Q: The target is a nucleotidyltransferase domain-containing protein from Bacillota.

Target sequence: MRIVQLKGLAIVVHAEGRLNREMLLDQVKDIVVQAAQDYPVSVYLFGSWARNEEKRSSDIDIAIDSEEEGISPSLLNTLRDAVEESLIPYRVDIVDLVKADPAIRQKVQKEGILWRDYKSV

Starting minibinder: SNLIKLAFKTYRQNLRELVKKESGTYPFYFETDDGQRFELQVEIEVDEEEDLINLKYLTITRLN

Structure prediction before any mutation:
């Protein structure tokens, strides 16, 4: 990302490079894992992007697993701010796995792709 | 800056509409707390091979 200001009349933000699927998911992973790095949580990709069934309009679904207590408000805010300040052209849904209904937990268990394992760090 | 953050928020608030569009430039609008009005032009490119949307440019222009 580059920011260019044109004579004080306009601000232009350039999103350089063309992203393929793998590069896009790597960028989302970097954003989310870095935002969570100081917290005792695991991070999963799940949903259509994990199943290779996404459409152009599909949200990117991320599950955060704190095991027992749910994610803290400070972590949730940090994650949302990091995504909001990004240029990723997809909505990123962040799901608190501890508080999710059983269908979501089962989906992550069945198809989740582990992006960060807190216990192996 | 606060201006760039508001522009990114506006961009993200409109992603569900943008992902349905063809390649092109689409205008959106936002206002700062002090009443300054801005146009946000969002230029996107649809990658037909990957079935992905890519952002090319965000252009922020003051209206008042």
């Amino acid at each position: 990302m580059r920011i260019v200001q044109l004579k004080g009349l306009a601000i232009v933000v350039h999103a350089e490079g063309r992203l393929n699927r793998e590069m896009l998911l790597d960028q989302v992973k970097d954003i989310v894992v870095q935002a969570a790095q100081d917290y005792p949580v695991s991070v999963y990709l799940f949903g259509s992007w994990a199943r290779n069934e996404e459409k152009r309009s599909s949200d990117i679904d991320i599950a955060i697993d704190s095991e027992e207590e749910g994610i803290s408000p400070s972590l949730l805010n940090t994650l949302r701010d990091a995504v909001e300040e990004s240029l990723i052209p997809y909505r990123v849904d962040i799901v608190d796995l501890v508080k999710a209904d059983p269908a979501i937990r089962q989906k992550v268990q069945k198809e989740g792709i582990l992006w960060r394992d807190y216990k192996s760090v | 800056s606060n201006l760039i953050k508001l522009a990114f928020k506006t961009y993200r608030q409109n992603l569900r509409e943008l992902v349905k569009k063809e390649s092109g430039t689409y205008p959106f609008y936002f206002e700062t707390d002090d009443g300054q009005r801005f146009e946000l032009q969002v230029e996107i490119e649809v990658d037909e091979e990957e079935d992905l949307i890519n952002l090319k440019y965000l252009t922020i222009t003051r209206l008042n």

A: All structures and outcomes here are computed predictions, and none has been confirmed by experiment.

Q: The first mutant is Asn54Gln, in the binder's third strand. Asn54 hydrogen-bonds to the backbone of target Leu19. What does a longer amide do?

A: It is predicted to be beneficial and is carried forward. Gln54 keeps the bond and also rests against target Arg18, probably thanks to its extra reach.

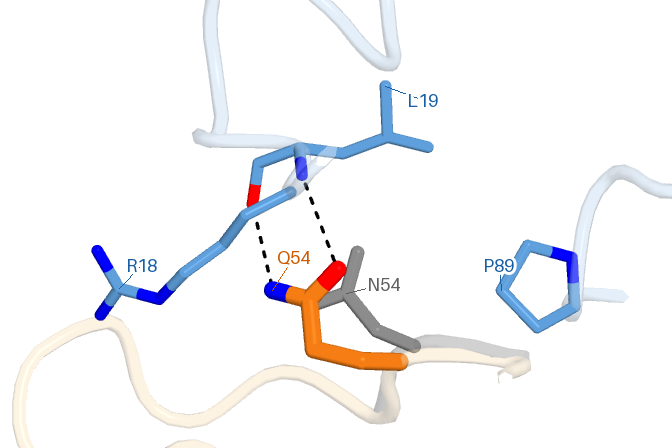
Asn54Gln, with the old side chain in gray, the new one in orange, and target Arg18, Leu19 and Pro89 in blue. The close-ups each come from a single predicted structure, whose polar contacts are dashed; the text goes by what most predictions agree on, which may be fewer bonds.

Q: In the same strand, Leu58 pairs backbone to backbone with target Val13. What about Leu58Trp?

A: That is expected to reduce affinity sharply, so leucine stays. No reliable binding arrangement emerges. The bulky indole may not fit where the strands meet.

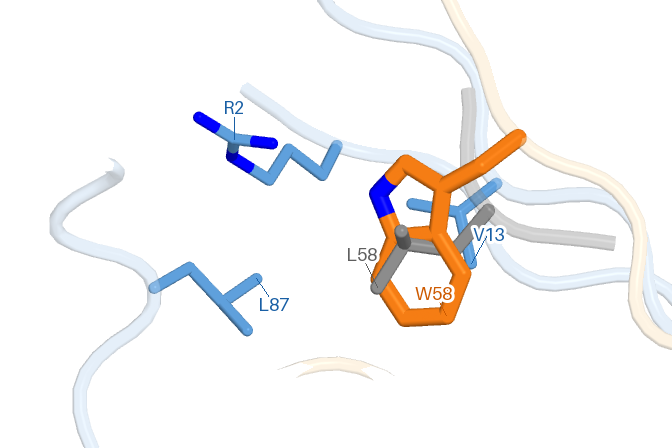
Leu58Trp beside target Arg2, Val13 and Leu87.

Q: Tyr11Glu, Leu15Ile and Val19Met come together in the binder's helix. Tyr11 contacts target Leu87, Leu15 lies against target Pro89, Tyr90 and Arg91, and Val19 meets target Arg56 and Ser57. How does this mutant fare?

A: It is predicted to be strongly deleterious and is dropped. The binder can no longer be placed with confidence, and this mutant alone cannot show which change is responsible.

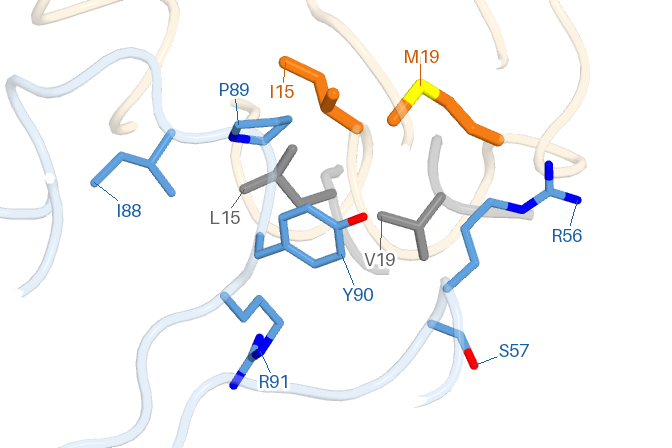
Val19Met and Leu15Ile laid onto the earlier pose, near target Arg56, Ser57 and Ile88 to Arg91.

Q: Binder Ile53 touches target Arg56 and Pro89, and its backbone bonds to target Tyr90. What happens with Ile53Lys?

A: Affinity is expected to fall, so isoleucine remains. Lys53 keeps the Tyr90 bond and adds one to the Pro89 backbone, but the salt bridge between binder Arg16 and target Asp59 disappears. A positive charge may be poorly suited to a spot near target Arg56.

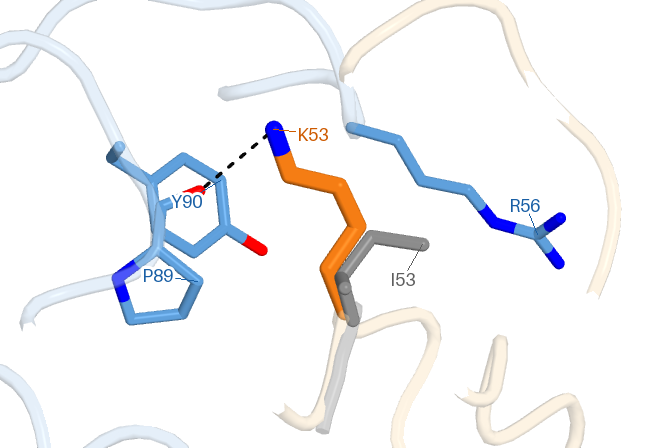
Ile53Lys with target Arg56, Pro89 and Tyr90.

Q: And Leu55Phe? That binder leucine nestles against target Ala15 and Leu87.

A: The prediction is strongly deleterious, with no dependable pose, and Leu55 is retained. Both side chains are hydrophobic, so the likely problem is the ring's size or shape.

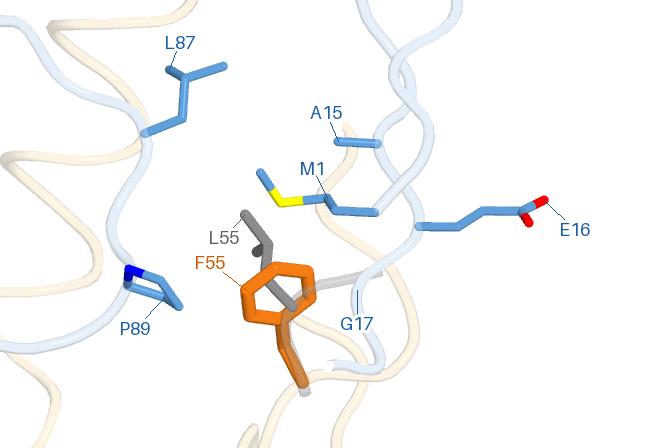
Leu55Phe among target residues including Ala15, Leu87 and Pro89.

Q: The next mutant combines Gln54Phe, Tyr57Thr and Leu58Tyr. In the binder's strand, Gln54 meets target Arg18 and Leu19, Tyr57 covers target Val12 and His14, and Leu58 pairs with target Val13. What is the result?

A: A large loss of affinity is expected, and none of these changes is kept. The modelled complex is too uncertain to give contacts. An aromatic residue at binder position 58 is again a suspect, though the other changes could matter as much.

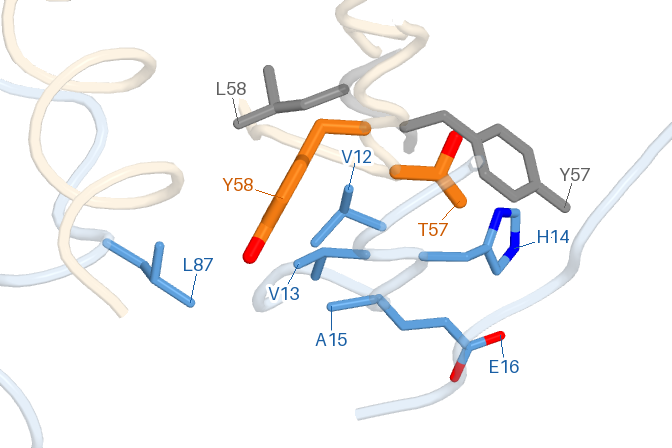
Leu58Tyr and Tyr57Thr alongside target Val12 to Glu16 and Leu87.

Q: Binder Arg16 forms a salt bridge with target Asp59 and sits against the similarly charged target Arg91. What does Arg16His do?

A: It is expected to enhance affinity and joins Gln54 in the best design so far. His16 only grazes target Ser57. Further along the helix, binder Leu3 and Ile4 gain contact with target Ile11, while binder Tyr11 loses its hydrogen bond. Relief of the repulsion from Arg91 may outweigh the lost salt bridge.

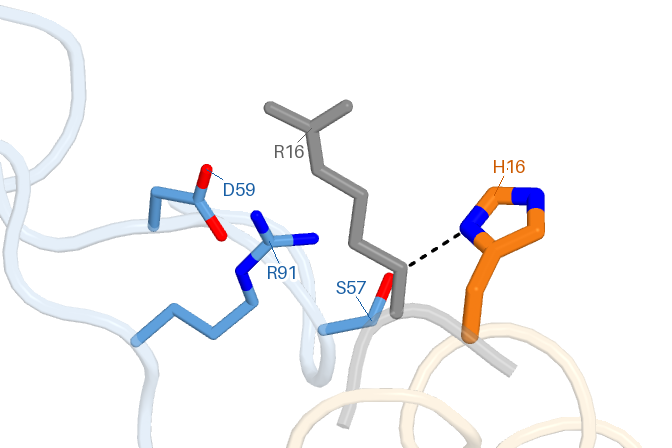
Arg16His near target Ser57, Asp59 and Arg91.

Q: What about Leu3Glu, Phe8Ile and Leu15Lys together? In the binder's helix, Leu3 touches target Ile11, Phe8 touches target Met1, Val13 and Leu87, and Leu15 now touches target Ser57 and Tyr90.

A: The combination is predicted to be beneficial and becomes the best design so far. The binder shifts, and Lys15 hydrogen-bonds to the backbone of target Val83, Glu84, Ser86 and Ile88. Glu3 has no lasting contact, Ile8 meets target Met1 and Val12, and binder Tyr11 regains its bond to target Leu87. Lysine's ammonium group plausibly suits the carbonyl oxygens exposed where a target helix ends, but the gain cannot be assigned to one change from this mutant.

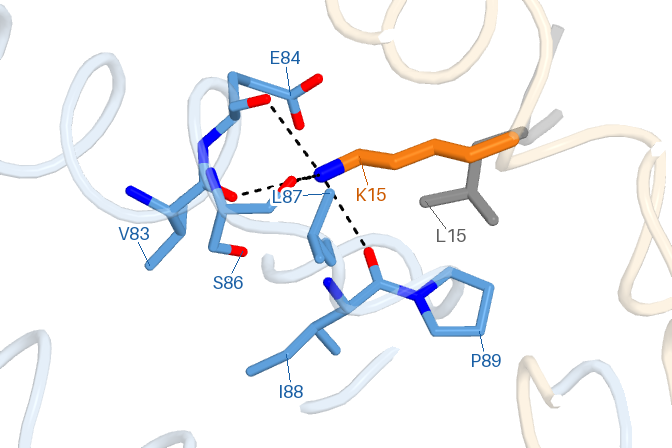
Leu15Lys, with the old binder laid onto the new pose, beside target Val83 to Pro89.

Q: Binder Leu6, also in the helix, makes no consistent contact with the target. How does Leu6Glu compare?

A: It is predicted to be neutral and is not adopted. Glutamate finds no steady partner either, which probably explains the indifference.

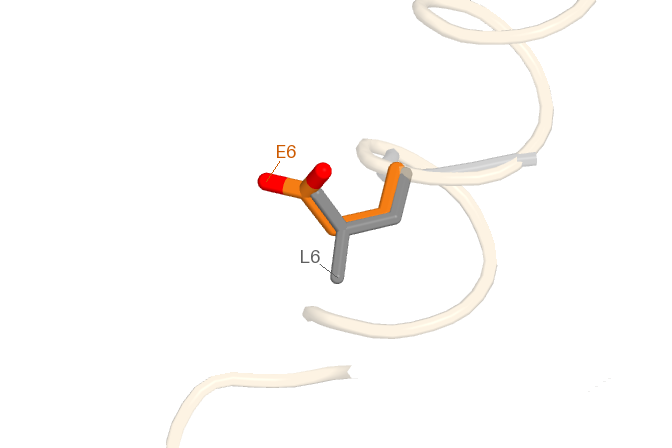
Leu6Glu, with no target residue close enough to be drawn.

Q: Lys21, in a binder loop, just brushes target Arg56. Does Lys21Arg matter?

A: Expected affinity is about the same, so lysine stays. Arg21 likewise only skims Arg56. The salt bridge between binder Glu50 and target Arg18 is lost, apparently at little cost.

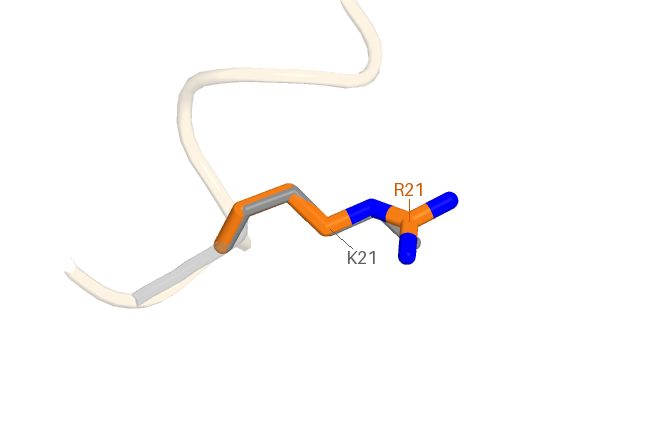
Lys21Arg, with no target residue within drawing range.

Q: What about Tyr11Glu on its own? The binder's tyrosine lies against target Leu87 and hydrogen-bonds to its backbone.

A: This is predicted to be highly deleterious, and Tyr11 is kept. No trustworthy pose remains. Glutamate can replace neither the ring's packing nor the hydroxyl's hydrogen donation, which is the likely cause. The same change may have been enough to undermine the earlier helix mutant that contains it.

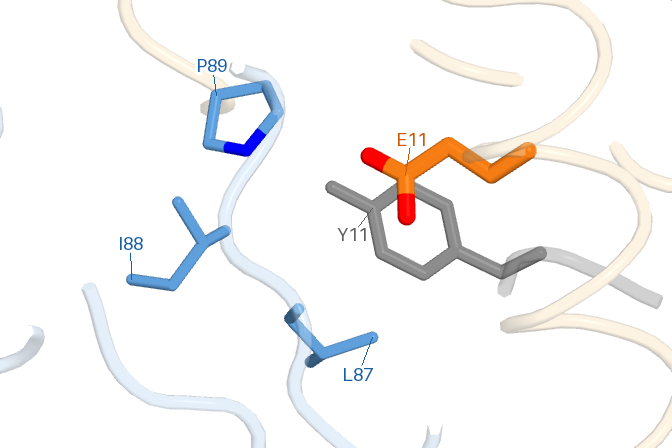
Tyr11Glu next to target Leu87, Ile88 and Pro89.

Q: Glu50, in a binder loop, forms a salt bridge with target Arg18, touches target Asn20 and bonds to the backbone of target Arg21. What follows from Glu50Ala?

A: The predicted effect is neutral, and the best design so far stands. Ala50 holds none of those contacts. Perhaps they add little because water competes well for charged groups on a loop.

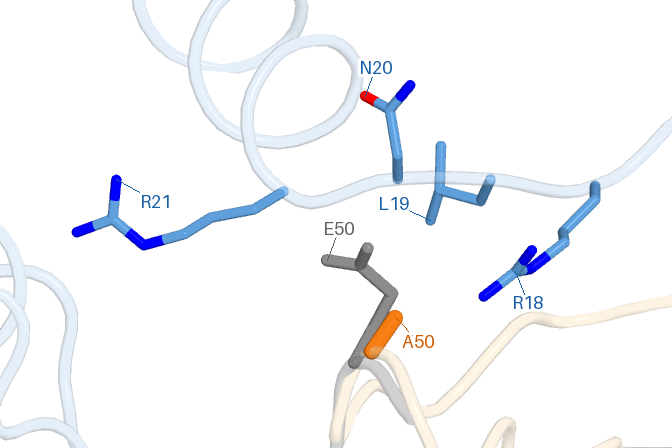
Glu50Ala with target Arg18, Leu19, Asn20 and Arg21.

Q: Another mutant joins Lys15Asn, His16Lys and Gln54Ile. On the binder, Lys15 bonds to the end of the target helix, His16 now contacts target Glu84, Pro89 and Arg91, and Gln54 bonds to the backbone of target Gly17 and Leu19. How does it do?

A: It is expected to reduce affinity greatly and is discarded. Asn15 bonds instead to the backbone of target Pro89 and Tyr90, Lys16 forms a salt bridge with target Asp59 while lying against target Arg91, and Ile54 scarcely reaches target Leu19. The lost hydrogen bonds and the return of positive charge beside Arg91 could each contribute.

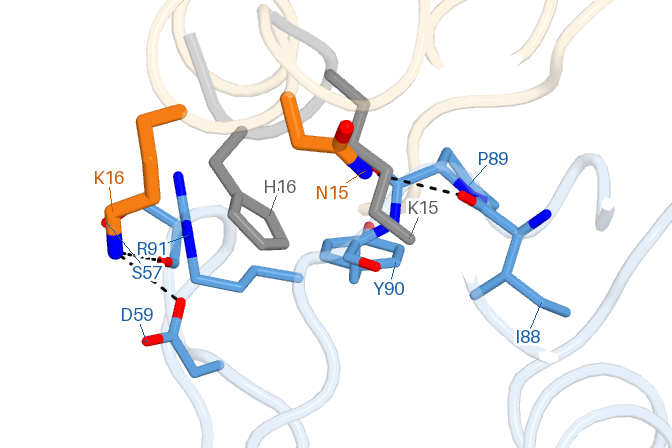
Lys15Asn and His16Lys, with the old binder laid onto the new pose, near target Ser57, Asp59 and Ile88 to Arg91.

Q: Binder Leu52 rests on target Asn20 and Arg21. What does Leu52Arg bring?

A: A steep drop in predicted affinity, so Leu52 remains. Arg52 forms a salt bridge with target Glu54 but sits close to the positive Arg21, and binder Glu49 and Glu50 both lose their bridges to target Arg18. Charge repulsion and the rearranged contacts probably cost more than the new pairing returns.

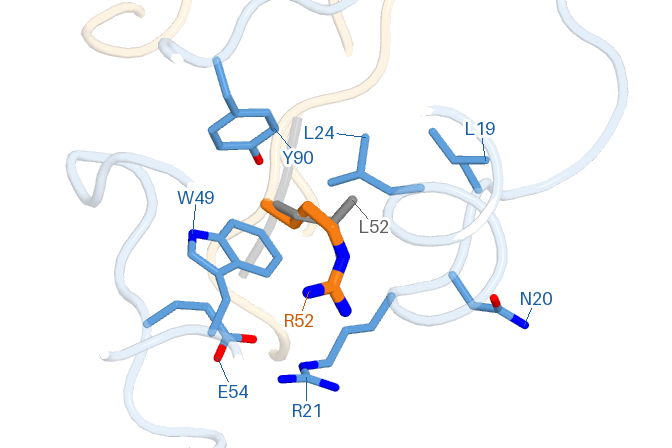
Leu52Arg among target residues including Asn20, Arg21, Trp49 and Glu54.

Q: And Lys15Met alone? Binder Lys15 bonds to the backbone of target Val83, Glu84, Ser86 and Ile88.

A: It is predicted to be strongly deleterious, and lysine is retained. Met15 lies against target Pro89, Tyr90 and Arg91, as the starting leucine does, and the hydrogen bonds vanish. Methionine is similar in length but lacks the ammonium group, which suggests that this group anchors the helix in its shifted position.

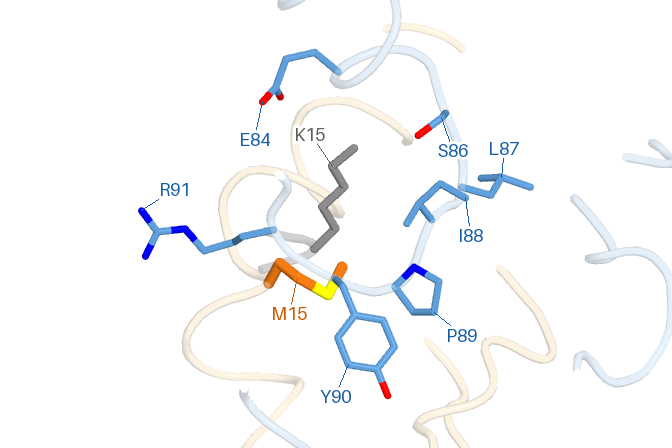
Lys15Met beside target Glu84 and Ser86 to Arg91.

Q: Glu49, in a binder loop, forms a salt bridge with target Arg18. What about Glu49Asp?

A: That is predicted to be neutral and is not taken up. The shorter Asp49 has no stable target contact, and binder Glu50 also loses its bridge to Arg18. Once more, these loop salt bridges appear dispensable.

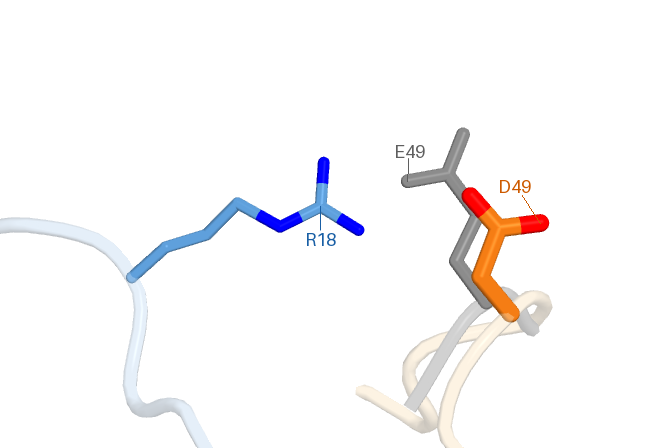
Glu49Asp with target Arg18.

Q: Which design is best overall?

A: The one carrying Leu3Glu, Phe8Ile, Leu15Lys, Arg16His and Asn54Gln. Its interface is modelled with confidence, and its predicted binding is far better than that of the starting design.

Final sequence: SNEIKLAIKTYRQNKHELVKKESGTYPFYFETDDGQRFELQVEIEVDEEEDLIQLKYLTITRLN

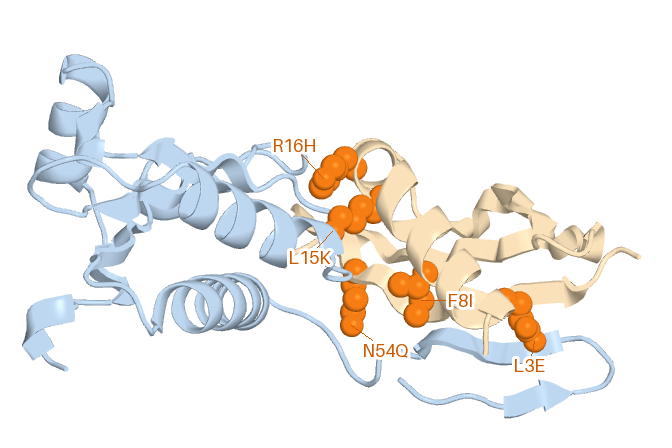
The whole final complex, with the target in pale blue, the binder in pale orange and side chains that differ from the start as orange spheres.

Q: What does this target want from a binder?

A: The predictions favor a binder that engages the target's exposed backbone with both a helix and a strand. On the binder's helix, they favor lysine at 15 for the carbonyls around target Val83 to Ile88, tyrosine at 11 for target Leu87, and histidine over arginine at 16, near target Arg91.

The binder's strand pairs with the target's backbone between Gly8 and Ala15. Along that binder strand, the predictions favor glutamine at 54, reaching the backbone of target Gly17 and Leu19, and medium-sized aliphatic side chains at 52, 53, 55 and 58.

They disfavor aromatic rings at binder positions 55 and 58, positive charge at 52 and 53, glutamate at 11, and loss of the ammonium group at 15. Positions 6, 21, 49 and 50 tolerate the changes tried, so even a modelled salt bridge need not mean that a residue carries the interface.